# Side-chain replacements in a minibinder against a DNA transformation protein

The target is a DNA transformation protein from Betaproteobacteria, possibly a single domain of it.

Target sequence: MSASAEFVSHVRELLAPIGPLGGGRFFGGHAIKHHGNQFAMVMGNTLYFRVSEGSLPDFEKRGCQPFTYSTKNGIVQVRKYYAAPDDLLDDPRELVSWARHAIHAAQES

Starting binder sequence: SNLFEKLSPEAKKLVKKYYKKFMKYVLDDKKLEEAQEEFEEAIEKLKEENPDDGELAFFLMIVYLDVMEEVKEVRRRLLQ

In silico complex, binder last:
């Protein structure tokens, strides 16, 4: 199922304090970019942020999971992207803070 | 870690073809998006003939992300 256009629009509105955001269609979901660097994506109805070695513990502490896809031969993990904590969508200032860390993670590669 | 080697010959060809396109267009958002759409369409055709290959579409997304990271690193070095 493709990401909901309404959900993507809502996320982009919440992230407006960051400034101009790029992105678009991305493997059945939506990429979110800052200055050409993808730092987030929406797959289904879930927002995922780019992580680094430095930021990963913050996601794990909150019980966040990597994006995964089940195949016949097992589970494939996209370990560069973790689901944002569920409660962040109700806390725009904290959501923006996590997004800025994801932007930093995307720059560090 | 040998997931690429488990791809069908047709899937391997597509990965190699689009790796080159993604590298070529990494700083051109519009052309990169067009290449992704072409890649997704090609994967859907593979799914029609071999559904197990179609289930590896997200593996190919992993490959794409790894490629982009390598290109970003190279270009960051060249722009310094």
């Amino acid at each position: 199922m493709s990401a909901s256009a309404e959900f993507v629009s809502h996320v982009r509105e919440l992230l407006a304090p960051i400034g101009p955001l790029g992105g678009g269609r991305f493997f059945g979901g939506h990429a979110i970019k800052h200055h050409g660097n993808q730092f987030a994506m929406v797959m289904g109805n879930t927002l995922y942020f780019r992580v680094s070695e430095g930021s990963l513990p913050d996601f794990e502490k909150r019980g966040c999971q990597p994006f995964t896809y089940s195949t016949k031969n097992g589970i494939v993990q996209v370990r560069k992207y973790y689901a944002a904590p569920d409660d962040l969508l109700d806390d725009p200032r904290e959501l923006v803070s996590w997004a800025r860390h994801a932007i930093h993670a995307a720059q560090e590669s | 870690s040998n997931l690429f080697e488990k791809l069908s010959p047709e899937a391997k060809k597509l990965v190699k073809k689009y790796y080159k396109k993604f590298m070529k267009y990494v700083l051109d958002d519009k052309k990169l998006e067009e290449a992704q759409e072409e890649f997704e369409e090609a994967i859907e055709k593979l799914k029609e003939e071999n559904p197990d290959d179609g289930e590896l579409a997200f593996f190919l997304m992993i490959v794409y992300l790894d490629v982009m990271e390598e290109v970003k690193e190279v270009r960051r070095r060249l722009l310094q």

Every structure and binding effect described here is predicted by computation rather than measured.

## Variant 1

Problem: The starting binder is the first parent sequence. Its Y64 rests against target F26 and F27, and its L65 against target F26 and Y81. What do Y64I and L65N do together?

Solution: Predicted binding is reduced, and the binder has no reliable placement. Poorer packing against the target's aromatic rings is a likely cause, though the two effects cannot be separated.

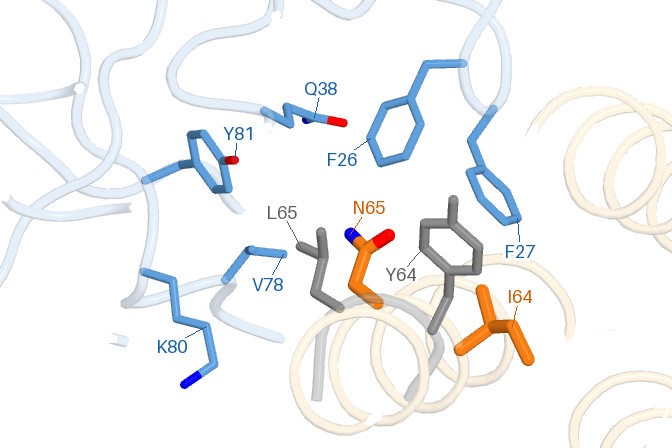
Y64I and L65N overlaid on the parent's pose near target F26, F27 and Y81, with old side chains gray, new ones orange and target residues blue. The close-ups each come from a single predicted structure, whose polar contacts are dashed; the text follows the consensus of the predictions, so the two can differ.

## Variant 2

Problem: What happens with Y64L alone, which replaces the binder ring beside target F26 and F27?

Solution: The variant is much less likely to bind, by the model, and its position is uncertain. These phenylalanines seem to prefer an aromatic partner. The contacts do not explain why the previous double replacement costs less.

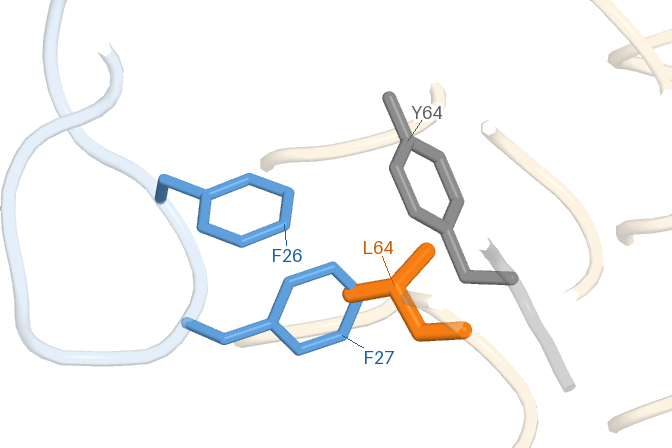
Y64L overlaid on the parent's pose beside target F26 and F27.

## Variant 3

Problem: Binder E55 hydrogen-bonds to the backbone of target K72, while binder M61 contacts target F26, F27 and F67. How does E55Y with M61V fare?

Solution: The pair is predicted to impair binding severely, leaving no dependable complex. Valine may be too short to span the phenylalanines, but the replacement at 55 could also contribute.

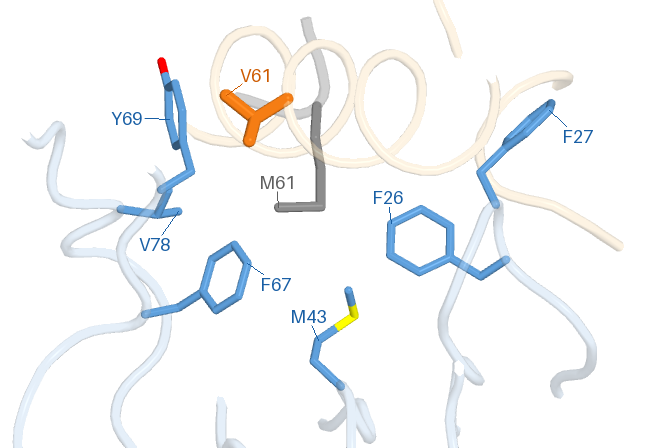
M61V among target F26, F27 and F67.

## Variant 4

Problem: Binder F39 touches target F27, one of the rings around binder M61. What follows from combining F39W with M61V?

Solution: Predicted binding is greatly reduced, again without a clear docking arrangement. Suspicion falls on the shared M61V, although neither variant isolates it.

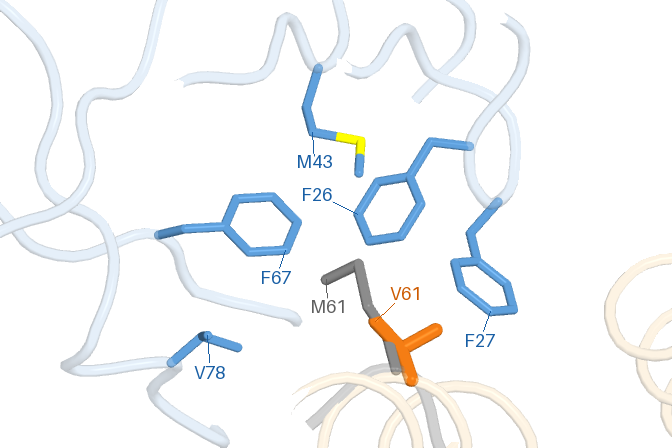
M61V near target F26, F27, M43 and F67.

## Variant 5

Problem: I62, in the binder's third helix, lies against target V76 and V78. What is the effect of I62D?

Solution: Binding becomes far less likely in the model, which cannot place the binder reliably. Aspartate probably pays to shed water beside two valines that offer its charge no partner.

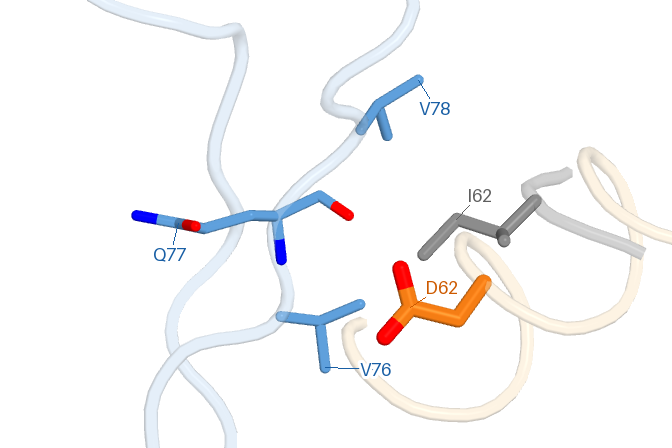
I62D overlaid on the parent's pose near target V76, Q77 and V78.

## Variant 6

Problem: Further along that helix, binder E69 forms a salt bridge with target R50 and contacts target K80. Binder E73 grazes target S109. What do E69D and E73R do?

Solution: Predicted binding is greatly improved, and this variant becomes the parent sequence. D69 bridges to both R50 and K80 and contacts S109, while R73 still only grazes S109. Elsewhere, binder E55 loses its bond to target K72, and binder F58 loses contact with target F67. The added salt bridge plausibly drives the gain, but neither replacement is tested alone.

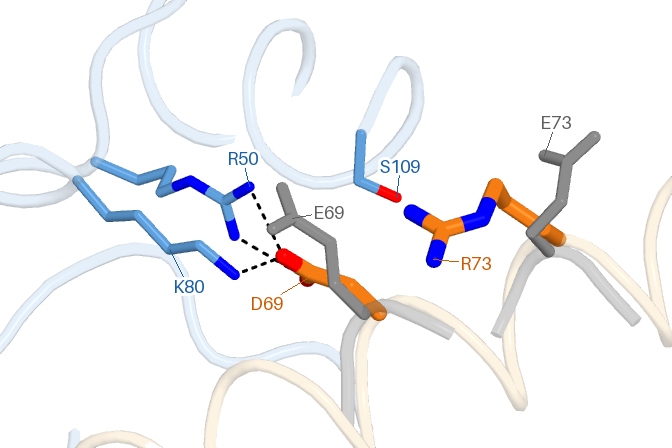
E69D and E73R with target R50, K80 and S109.

## Variant 7

Problem: Binder D69 now pairs with target R50 and K80. How does D69Y compare?

Solution: It is predicted to impair binding heavily, and no trustworthy complex emerges. Tyrosine removes the negative charge and adds bulk, and either could be responsible.

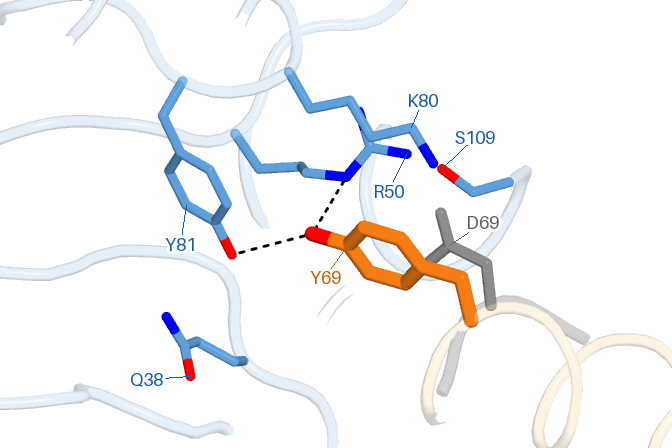
D69Y near target R50, K80 and Y81.

## Variant 8

Problem: L60, in the binder's third helix, leans on target F27. What does L60I do?

Solution: Predicted binding is essentially unchanged, so the parent sequence stays. I60 keeps the F27 contact, as suits a similar hydrophobic residue. The contacts of binder E55 with target K72 and binder F58 with target F67 return without evident benefit.

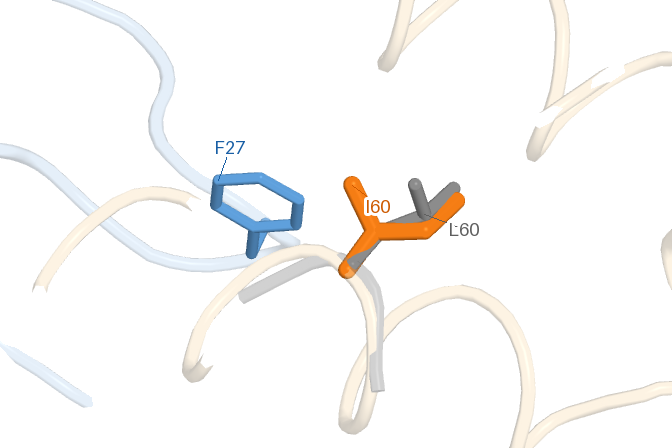
L60I beside target F27.

## Variant 9

Problem: What if that same binder leucine beside target F27 takes a charge, through L60K?

Solution: By the model, the variant is about as likely to bind, and it is not kept. K60 only brushes F27, suggesting that this particular contact contributes little.

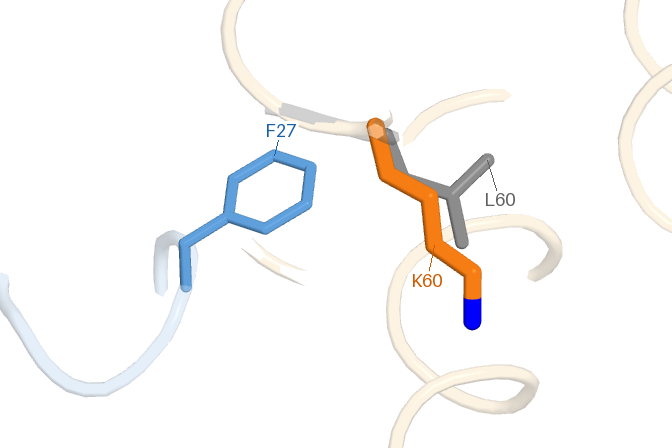
L60K beside target F27.

## Variant 10

Problem: D69Q puts an amide in place of the binder carboxylate that meets target R50 and K80. What is the result?

Solution: Predicted binding is sharply reduced. Q69 makes neither salt bridge and only skims target K80 and S109, although binder F39 regains contact with target F27. Polarity without charge appears insufficient here.

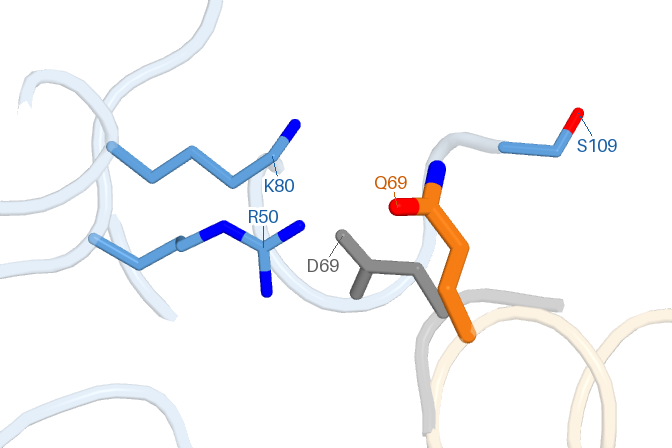
D69Q with target R50, K80 and S109.

## Variant 11

Problem: In the current parent sequence, E55 touches target T71 and hydrogen-bonds to target N73, while R76 bonds to the backbone of target Q107. How do E55A and R76P fare?

Solution: Together they are predicted to impair binding greatly, with no well-defined placement. Neither new side chain can make those hydrogen bonds, and proline may also distort the third helix. Their separate costs are unknown.

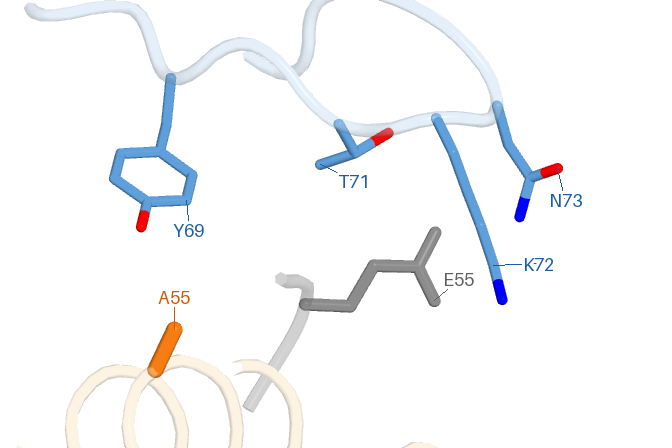
E55A overlaid on the parent's pose near target T71, K72 and N73.

## Variant 12

Problem: What does D69W do at the binder position that pairs with target R50 and K80?

Solution: The model finds binding much less likely and the geometry uncertain. Tyrosine, glutamine and tryptophan differ in shape but all lack charge, which points to the lost salt bridges as the common cause.

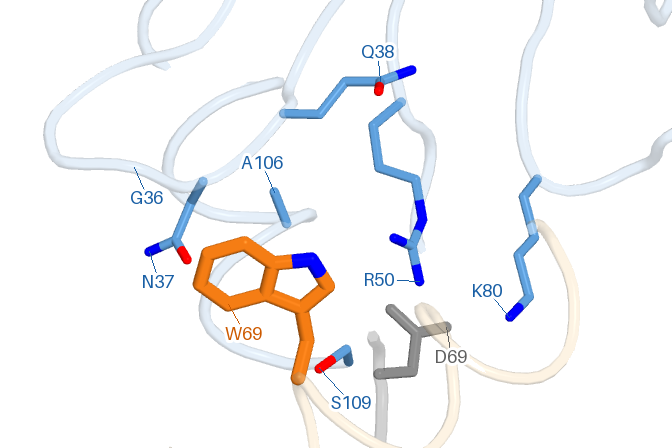
D69W overlaid on the parent's pose near target R50, K80 and S109.

## Variant 13

Problem: G54, in a binder loop, scarcely reaches target Y69. What comes of G54F?

Solution: Predicted binding is about the same, and glycine stays. F54 settles against target Y69, and binder E44 gains a salt bridge with target R25. The added contacts may be offset by losing glycine's backbone freedom.

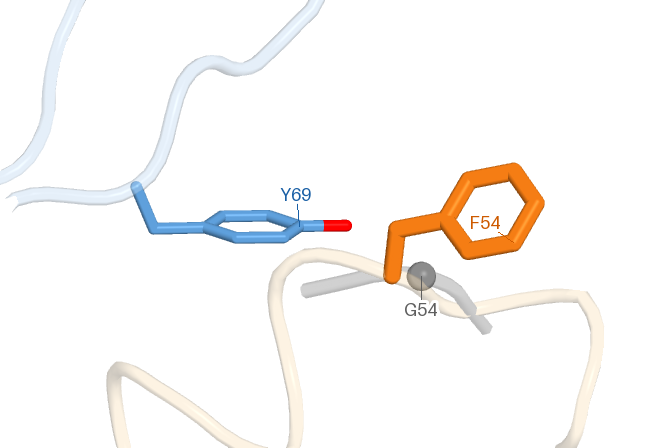
G54F beside target Y69.

## Variant 14

Problem: E40, in the binder's second helix, forms a salt bridge with target K33 in the current parent sequence. What is the effect of E40K?

Solution: This replacement is predicted to impair binding. K40 sits near K33, so repulsion probably takes the place of attraction.

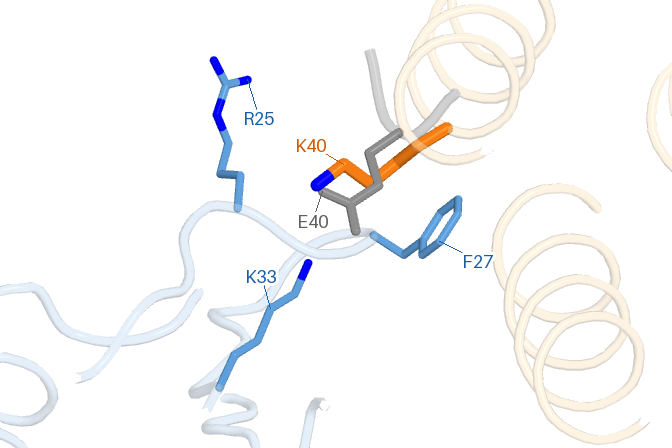
E40K with target R25, F27 and K33.

## Variant 15

Problem: Binder M61 now nestles among target F26, F27, M41 and F67. How does M61F compare?

Solution: Predicted binding is reduced, even though F61 keeps those neighbours and adds target M43 and V78. The contacts alone do not explain this. Flexible methionine may fit the site with less strain than a rigid ring.

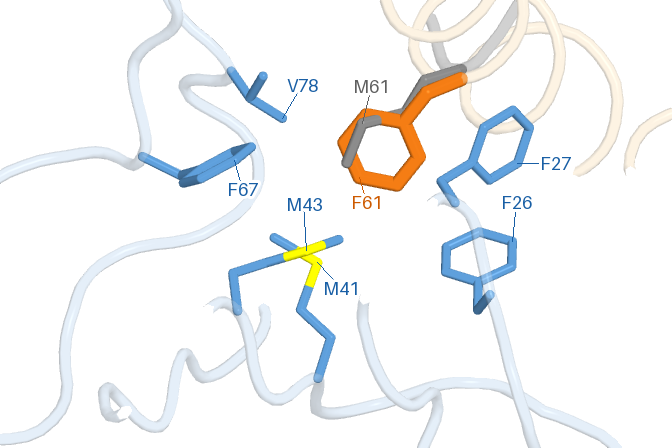
M61F among target F26, F27, M41, M43, F67 and V78.

## Variant 16

Problem: Binder E55 meets target T71 and N73, and binder M61 meets target F26, F27, M41 and F67. What do E55R and M61Q do together?

Solution: The variant is far less likely to bind, by the model, and cannot be positioned with confidence. Glutamine has roughly methionine's length but is probably too polar for this site. The charge reversal at 55 may share the blame.

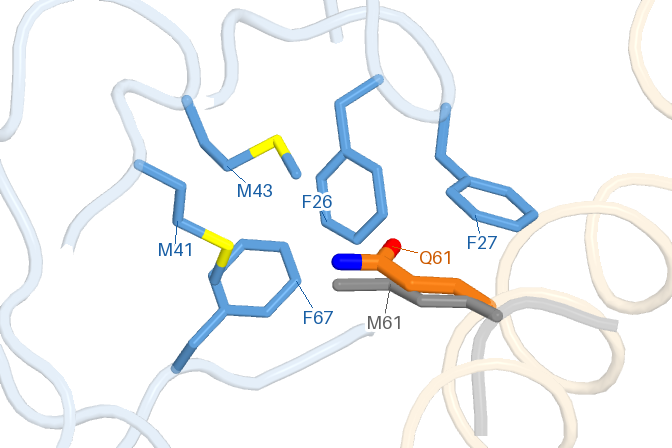
M61Q among target F26, F27, M41 and F67.

## Variant 17

Problem: I43, in the binder's second helix, rests on target F27. What happens with I43Y?

Solution: The replacement is predicted to improve binding greatly and joins the parent sequence. Y43 keeps the F27 contact, and binder F39 now meets that ring too. Surrounding F27 with aromatic side chains may give a snugger fit.

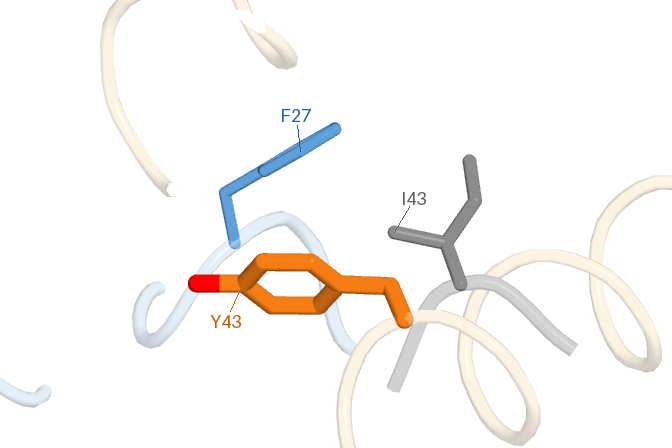
I43Y beside target F27.

## Variant 18

Problem: F58, in the binder's third helix, contacts target F67 and Y69. What does F58A do?

Solution: Predicted binding is improved, and the replacement is kept. A58 touches target Y69 and V76, while binder E55 gains packing against target N73 and binder M61 against target Y69. A smaller side chain may let the helix sit closer.

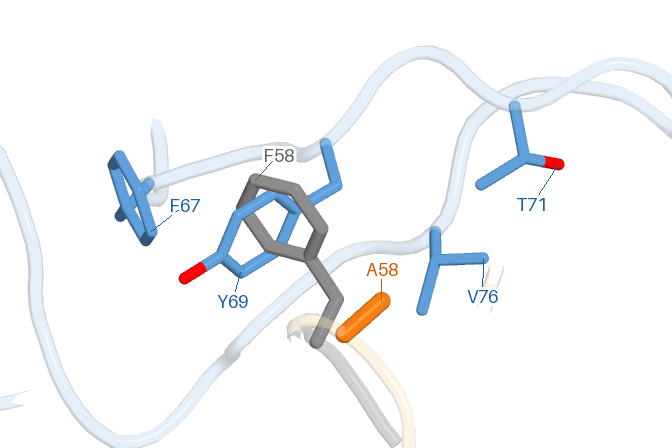
F58A with target F67, Y69, T71 and V76.

## What the predictions favor

The best-ranked design is variant 18, which carries I43Y, F58A, E69D and E73R.

Final binder sequence: SNLFEKLSPEAKKLVKKYYKKFMKYVLDDKKLEEAQEEFEEAYEKLKEENPDDGELAAFLMIVYLDVMDEVKRVRRRLLQ

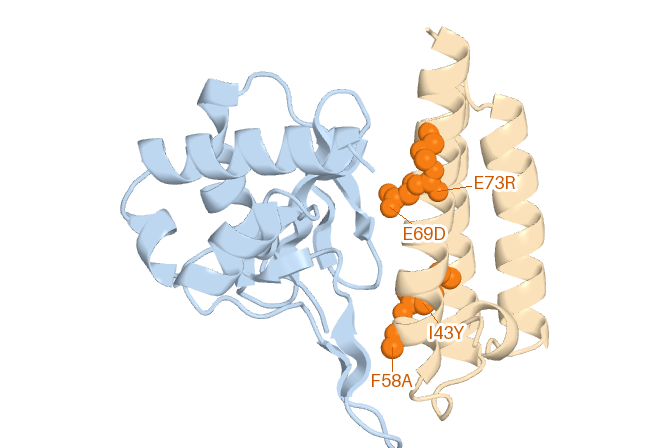
The whole final complex, with the target pale blue, the binder pale orange and side chains that differ from the start as orange spheres.

The predictions favor a hydrophobic binder face around target F26 and F27, with tyrosine at binder positions 43 and 64 and flexible methionine at 61. Binder I62 extends this face to target V78. Binder F39 and L65 also take part, though neither is tested alone. At binder position 58, small alanine is preferred to phenylalanine, while positions 54 and 60 tolerate the replacements tried.

Around that face, the model favors acidic residues opposite the target's basic ones. The clearest case is binder position 69, where aspartate reaches both target R50 and K80. Glutamate is also preferred to lysine at binder position 40. In the final complex it bonds to the backbone of target F27, while binder E33, E41 and D66 pair with target K33, R25 and K80, respectively.

The predictions argue against a neutral residue at binder position 69, a positive charge at 40, aspartate at 62, leucine at 64 and phenylalanine at 61. Extra contacts alone do not ensure better predicted binding, and fit and charge appear to matter more.